Student: The target is a carboxymuconolactone decarboxylase-like domain-containing protein from Pseudomonadota.

Target sequence: MALIQLSDCGSSPFERLLGHAPKILEDWSRLESGFFQSSTFNPDFLEQVRRALAFNNQCQYCMAKAGPPDQNSGDNRLIEALRFANKFSISNLVDEKEIVRLKSYFSEAELVELIAFCSFISASQRVGAVLGLKEASVYIK

Starting binder: GLISKDEAKRAYLDHLAFVDKNFLEDETDEAVVDAFMDTLEKNPLMELIWYKGKNPDATDDDLEEVREFQERALRRFRRRVYRRLRRLQQ

Tutor: Every structure and binding outcome here is a prediction drawn from a modelled interface, not a measurement.

Student: What does F18W/K42S do to the starting binder?

Tutor: It is predicted to be very damaging. In the parent, binder Phe18 on the first helix nestles among target Gln71, Ile79, Leu82 and Arg83, while binder Lys42 only grazes target Gln58. The candidate has no reliable placement. Tryptophan may be too bulky for that site, though the two substitutions cannot be judged separately.

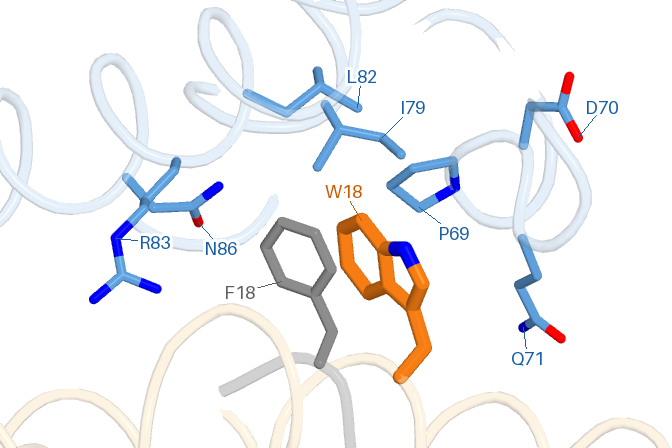
Binder F18W near target Gln71, Ile79, Leu82 and Arg83, with the old side chain gray, the new one orange and target residues blue. Dashes in these pictures mark polar contacts in a single prediction; the text goes by what most predictions agree on, which may be fewer bonds.

Student: How about D14H/W50I?

Tutor: Much weaker binding is predicted. Binder Asp14 hydrogen-bonds to target Asn72 in the parent, and Trp50, on the third helix, lies against target Met63, Gly67 and Pro68. The new contacts are uncertain, but isoleucine probably cannot cover a glycine-proline loop as a broad, flat ring can.

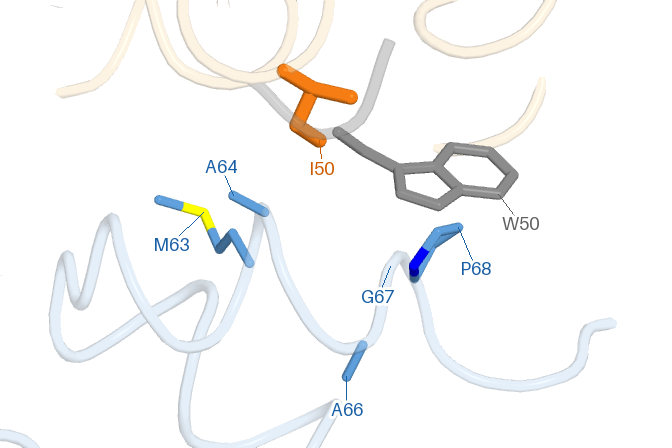
Binder W50I beside target Met63, Gly67 and Pro68.

Student: And F18K/W50L?

Tutor: This is predicted to be severely damaging, and no dependable binding arrangement emerges. Both aromatic rings are gone. Lysine would bring a charge next to the target's nonpolar Ile79 and Leu82, and leucine offers the loop less surface, so either could contribute.

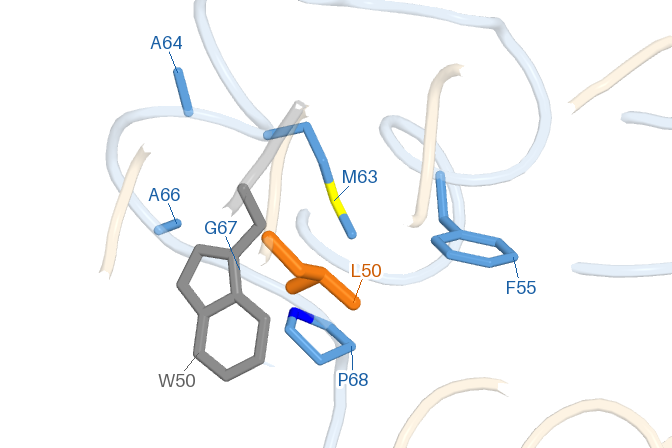
Binder W50L, overlaid on the parent's pose, near target Met63, Gly67 and Pro68.

Student: What happens with F18I/F36N?

Tutor: The candidate is predicted to bind far more weakly. The parent's Phe36, on the second helix, rests on target Ile90 and Leu93, hydrophobic partners that would suit a polar asparagine poorly. Binder position 18 also loses its ring. With the candidate's position unresolved, these explanations remain inferences.

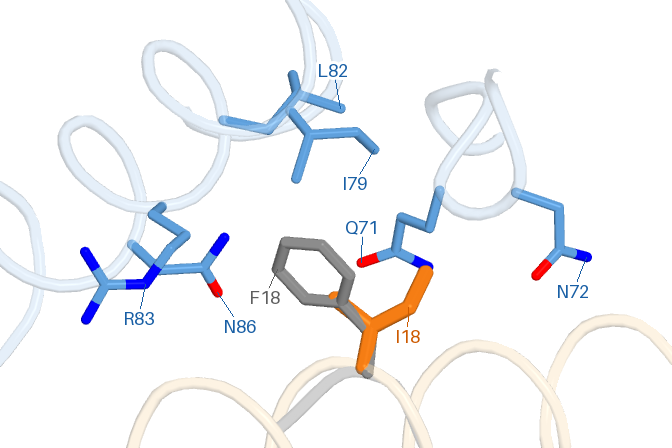
Binder F18I, overlaid on the parent's pose, near target Gln71, Ile79, Leu82 and Arg83.

Student: How does F18Y/K42A fare?

Tutor: It is predicted to be damaging, though less so than the preceding candidates. Alanine trims a side chain that hardly reaches the target, and tyrosine adds only a hydroxyl to binder Phe18. That hydroxyl may lack room or a partner, but the modelled complex is too uncertain to tell.

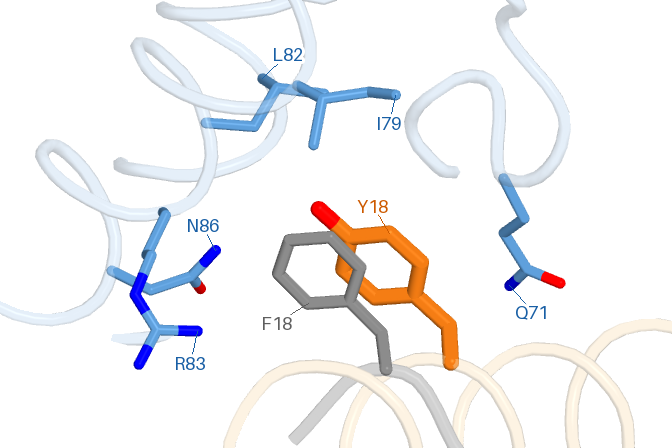
Binder F18Y among target Gln71, Ile79, Leu82 and Arg83.

Student: What about K42R/E47K?

Tutor: Binding is predicted to be much weaker. Binder position 42 stays positive, while Glu47, which touches target Phe55 in the parent, reverses its charge. That is the larger chemical change, but there is no trustworthy pose, and the old contacts do not explain the loss.

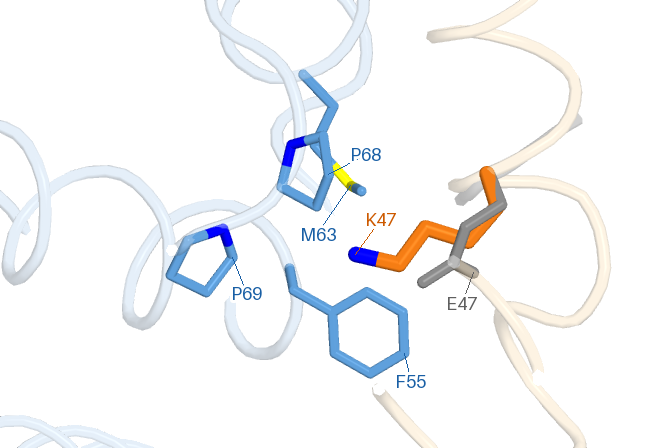
Binder E47K near target Phe55, Met63 and Pro68.

Student: What does F18L/P44H give?

Tutor: A strongly damaging prediction, with no clear placement on the target. Leucine keeps binder position 18 hydrophobic but lacks the flat ring, so shape may matter there. Binder Pro44 has no consistent target contact, although replacing a proline could loosen the loop leading into the third helix.

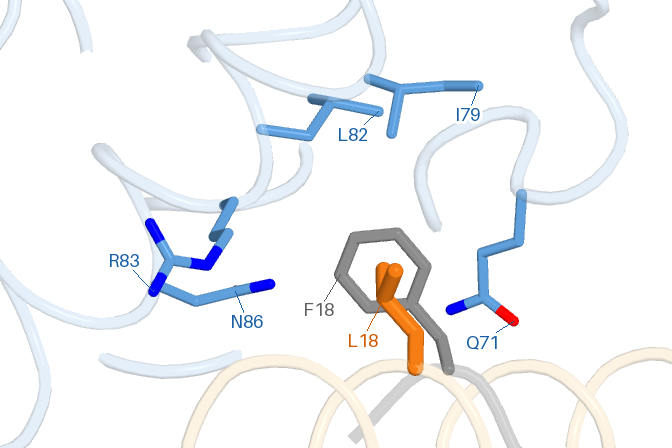
Binder F18L among target Gln71, Ile79, Leu82 and Arg83.

Student: And W50I/G53D?

Tutor: It is predicted to bind far more weakly, so the starting design is still the parent. The binder loses the Trp50 ring, and Gly53, which just brushes target Ala64, gains a charged side chain where space may be limited. Where the new side chains settle is unclear.

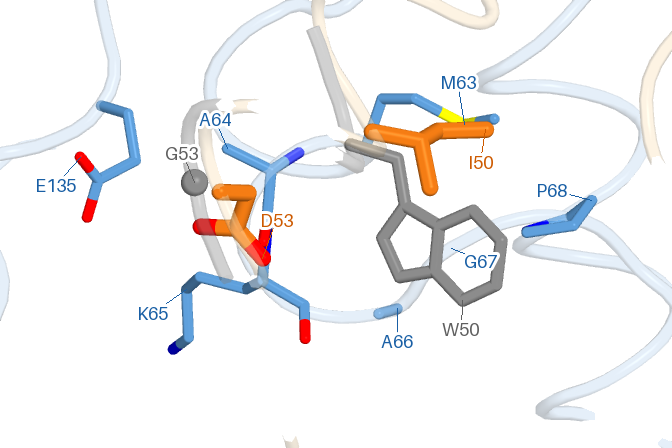
Binder W50I/G53D, overlaid on the parent's pose, near target Met63, Ala64, Gly67 and Pro68.

Student: How about H15R/F23N?

Tutor: This is predicted to be highly advantageous, and it becomes the parent. Binder Phe23 leans on target Arg83, Asn86 and Lys87, whereas Asn23 hydrogen-bonds to the Arg83 backbone and to Asn86. A small amide plausibly suits that polar patch better. Binder Arg15 lies against target Phe55 and Gln71, giving up histidine's hydrogen bond to Gln71, and binder Phe36 gains contact with Asn86 and Lys87. The gain belongs to the pair.

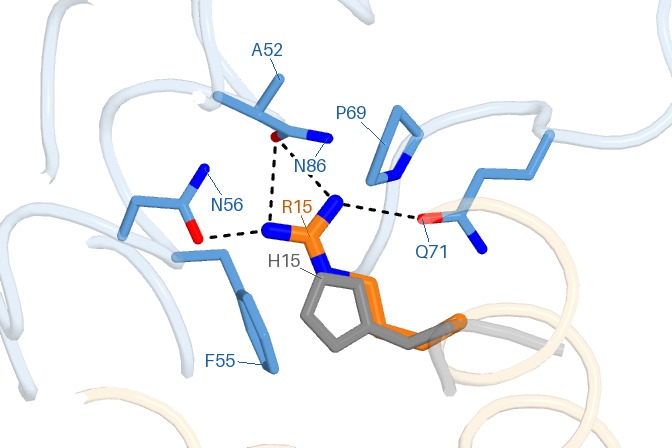
Binder H15R near target Phe55 and Gln71.

Student: What does R15H/G53A do to this parent?

Tutor: It is predicted to be damaging. Binder His15 recovers its hydrogen bond to target Gln71, Ala53 sits against target Ala64, and binder Ala35 reaches target Leu93. However, binder Thr39 loses target Ile90. The added methyl may shift the binder, but the contacts give no clear cause.

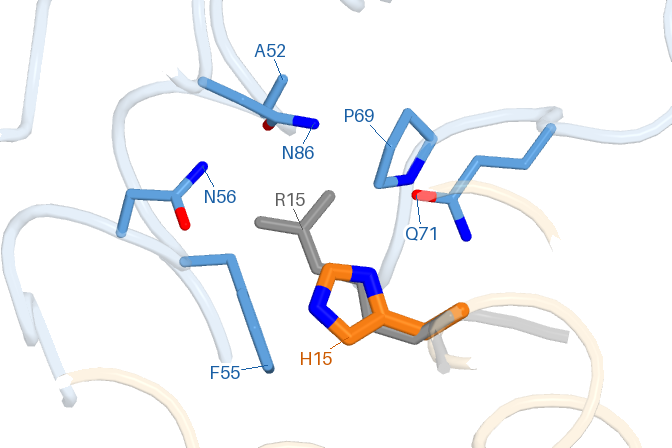
Binder R15H near target Phe55 and Gln71.

Student: And R15H/E47I?

Tutor: This pair is predicted to be tolerated, with binding about unchanged, and the parent stays. Binder His15 again hydrogen-bonds to target Gln71, while Ile47 makes a nonpolar contact with target Phe55, which the parent's Glu47 only skims. Either Arg15 matters little, or isoleucine makes up for its loss.

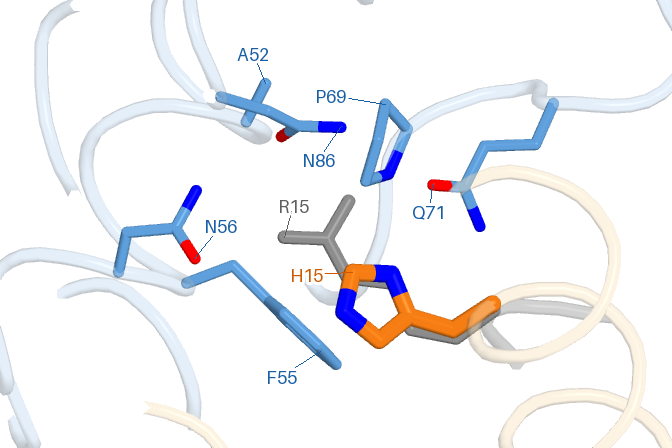
Binder R15H with target Phe55, Asn56 and Gln71.

Student: What happens with D14E/N22V?

Tutor: The candidate is predicted to bind more weakly. Binder Val22 keeps asparagine's packing and backbone hydrogen bond with target Arg83. The longer Glu14, however, loses Asp14's hydrogen bond to target Asn72 and scarcely meets the surface. That is a plausible cause, though valine, which helices accommodate poorly, may share the blame.

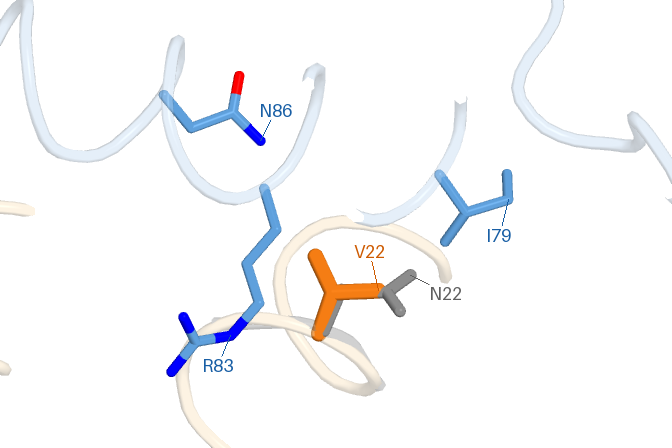
Binder N22V beside target Ile79, Arg83 and Asn86.

Student: How does N22H/E47R fare?

Tutor: It is predicted to be very damaging, and its contacts cannot be assigned reliably. A bulkier ring replaces binder Asn22 against target Arg83, and Glu47 turns positive near target Phe55. Both candidates with a positive residue at binder position 47 fare badly, which is suggestive, but neither isolates it.

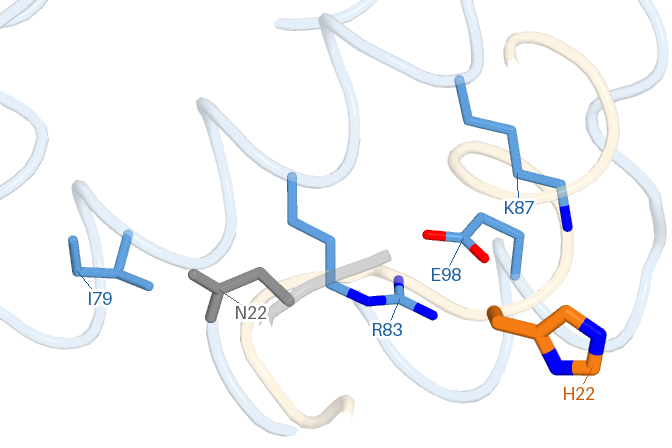
Binder N22H, overlaid on the parent's pose, near target Ile79, Arg83 and Lys87.

Student: What about F36V/I49V?

Tutor: Weaker binding is predicted. Binder Phe36 spans target Asn86, Lys87 and Ile90, while Val36 reaches only Ile90. Binder Val49 keeps isoleucine's contacts with target Gln60 and Met63 but trades Ala64 for Val138. The smaller side chains probably fill the interface less well.

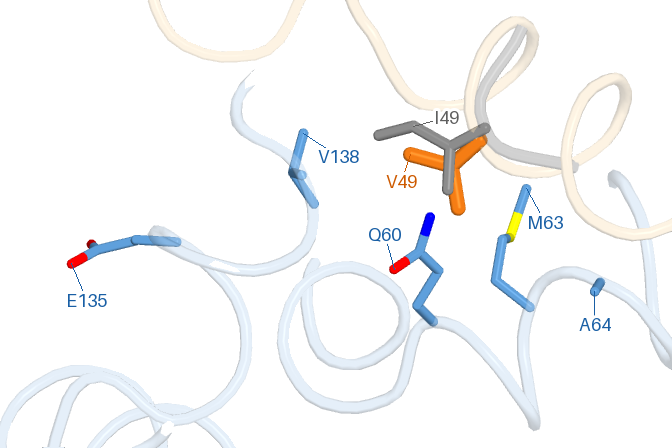
Binder I49V among target Gln60, Met63, Ala64 and Val138.

Student: And N23D/K54Q?

Tutor: That is predicted to be damaging. Binder Asp23 forms a salt bridge with target Arg83 but loses asparagine's hydrogen bonds to the Arg83 backbone and Asn86. Binder Gln54 gains a hydrogen bond to the backbone of target Ala64, which lysine only grazes. Aspartate's side chain cannot donate a hydrogen bond as an amide does, and that may outweigh both gains.

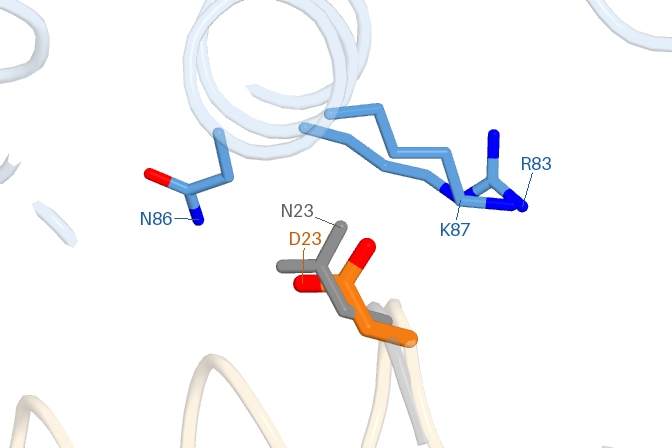
Binder N23D beside target Arg83, Asn86 and Lys87.

Student: What does F18I/I49R give?

Tutor: It is predicted to bind far more weakly. Binder Ile18 touches only target Gln71, losing phenylalanine's reach to Ile79, Leu82 and Arg83, and binder Asp14 no longer bonds to target Asn72. Binder Arg49 keeps target Gln60 and Met63 but loses Ala64. Poorer nonpolar packing at both sites is the likely cost.

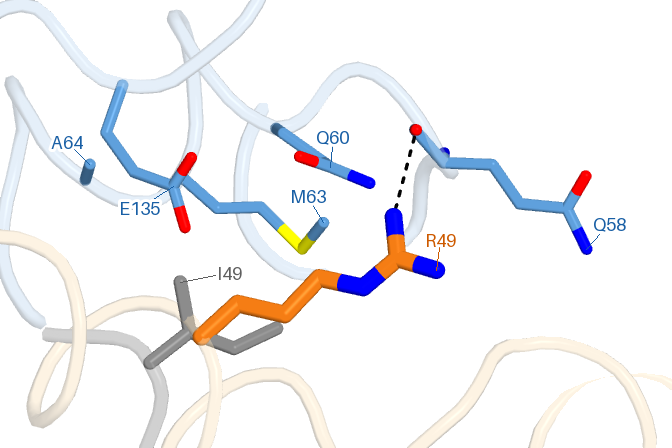
Binder I49R near target Gln60, Met63 and Ala64.

Student: How about R15H/F36Y?

Tutor: This candidate is predicted to be damaging. Binder Tyr36 keeps target Ile90 and picks up Leu93 but leaves Asn86 and Lys87, while His15 regains its bond to target Gln71. Since R15H is tolerated alongside E47I, the added hydroxyl is a reasonable suspect, without proof.

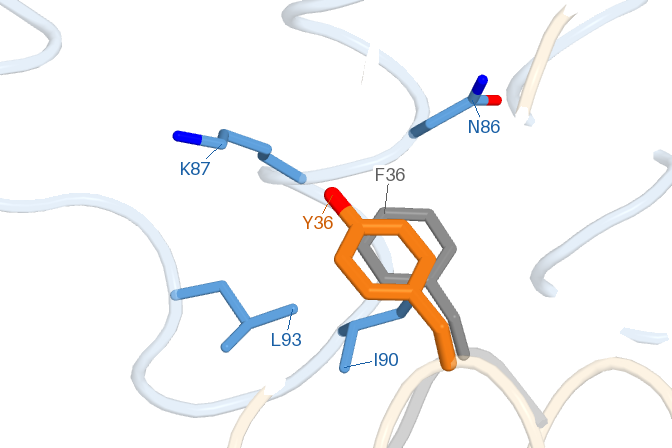
Binder F36Y near target Asn86, Lys87, Ile90 and Leu93.

Student: What happens with N22D/M46V?

Tutor: It is predicted to bind more tightly and becomes the parent. Binder Asp22 keeps the packing and backbone hydrogen bond with target Arg83, whose charge it may complement, although no salt bridge appears. Binder Val46 keeps target Met63 but gives up methionine's contact with Phe55. Elsewhere, binder Ala35 gains target Leu93 and Thr39 gains target Asn56, while Phe36 loses target Asn86. The shorter valine might let the second helix resettle, but either substitution could be responsible.

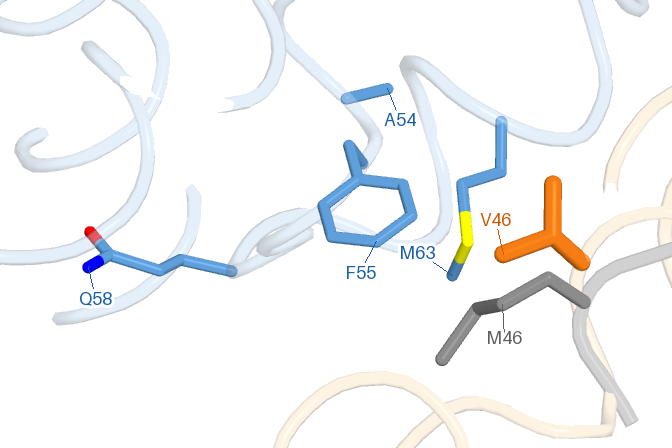
Binder M46V near target Phe55 and Met63.

Student: How does F18T/E47L fare?

Tutor: It is predicted to be severely damaging, and the parent stays. No convincing complex emerges. Binder Glu47 makes only glancing contact with target Pro68 in this parent, so the likelier cause is putting a small, polar threonine where Phe18 meets target Ile79 and Leu82.

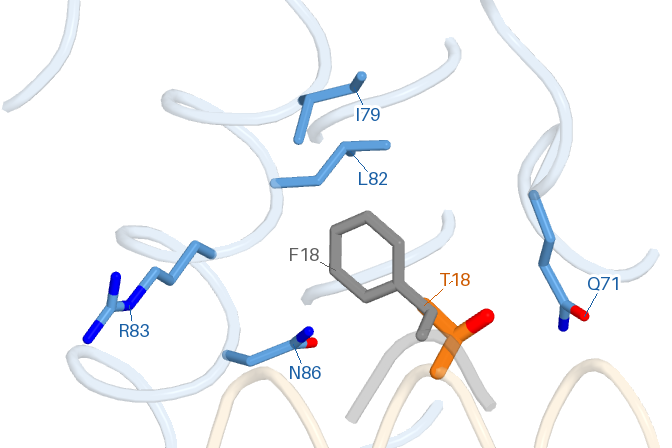
Binder F18T among target Gln71, Ile79, Leu82 and Arg83.

Student: Which design comes out best overall?

Tutor: The one carrying H15R/N22D/F23N/M46V. It is predicted to bind far more tightly than the start, with a confidently modelled interface.

Final binder: GLISKDEAKRAYLDRLAFVDKDNLEDETDEAVVDAFMDTLEKNPLVELIWYKGKNPDATDDDLEEVREFQERALRRFRRRVYRRLRRLQQ

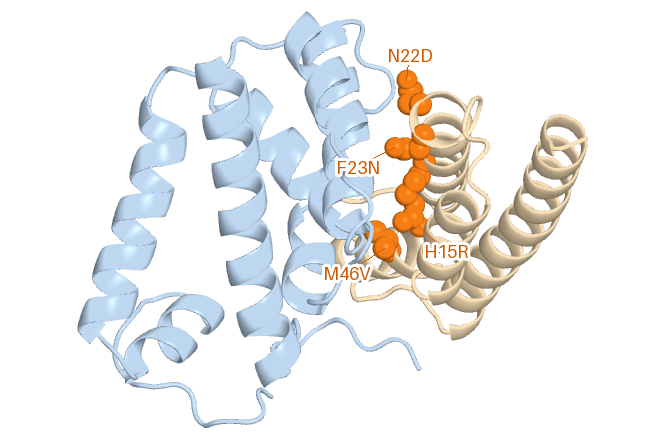
The whole final complex, with the target pale blue, the binder pale orange and the H15R/N22D/F23N/M46V side chains as orange spheres.

Student: So what does this target want from a binder?

Tutor: On the binder's first helix, the predictions favor phenylalanine at 18, against target Gln71, Ile79, Leu82 and Arg83. Every candidate that replaces it fares worse, whether the substitute is aromatic, aliphatic or polar. Nearby they favor small polar side chains: aspartate at 22 beside target Arg83, and asparagine at 23 to hydrogen-bond with the Arg83 backbone and Asn86. Binder Arg15 rests on target Phe55, though histidine may also serve.

On the second helix, they favor phenylalanine at 36, covering target Phe55, Lys87, Ile90 and Leu93. Binder Val19, Thr39 and Leu40 also gather around Phe55, with Lys42 hydrogen-bonding to target Asn56 and Asn43 to the Phe55 backbone. On the third helix, they favor a compact valine at 46 and isoleucine at 49 against target Met63, and tryptophan at 50 over target Gly67 and Pro68.

The predictions argue against shrinking the binder's rings at 18, 36 and 50, adding a hydroxyl at 18 or 36, replacing Asp14, or putting a positive charge at 47 or 49. Because every candidate changes two residues, each single-position preference is an inference. They also caution against trusting a new hydrogen bond or salt bridge by itself, since several candidates gain one and are still predicted to bind more weakly.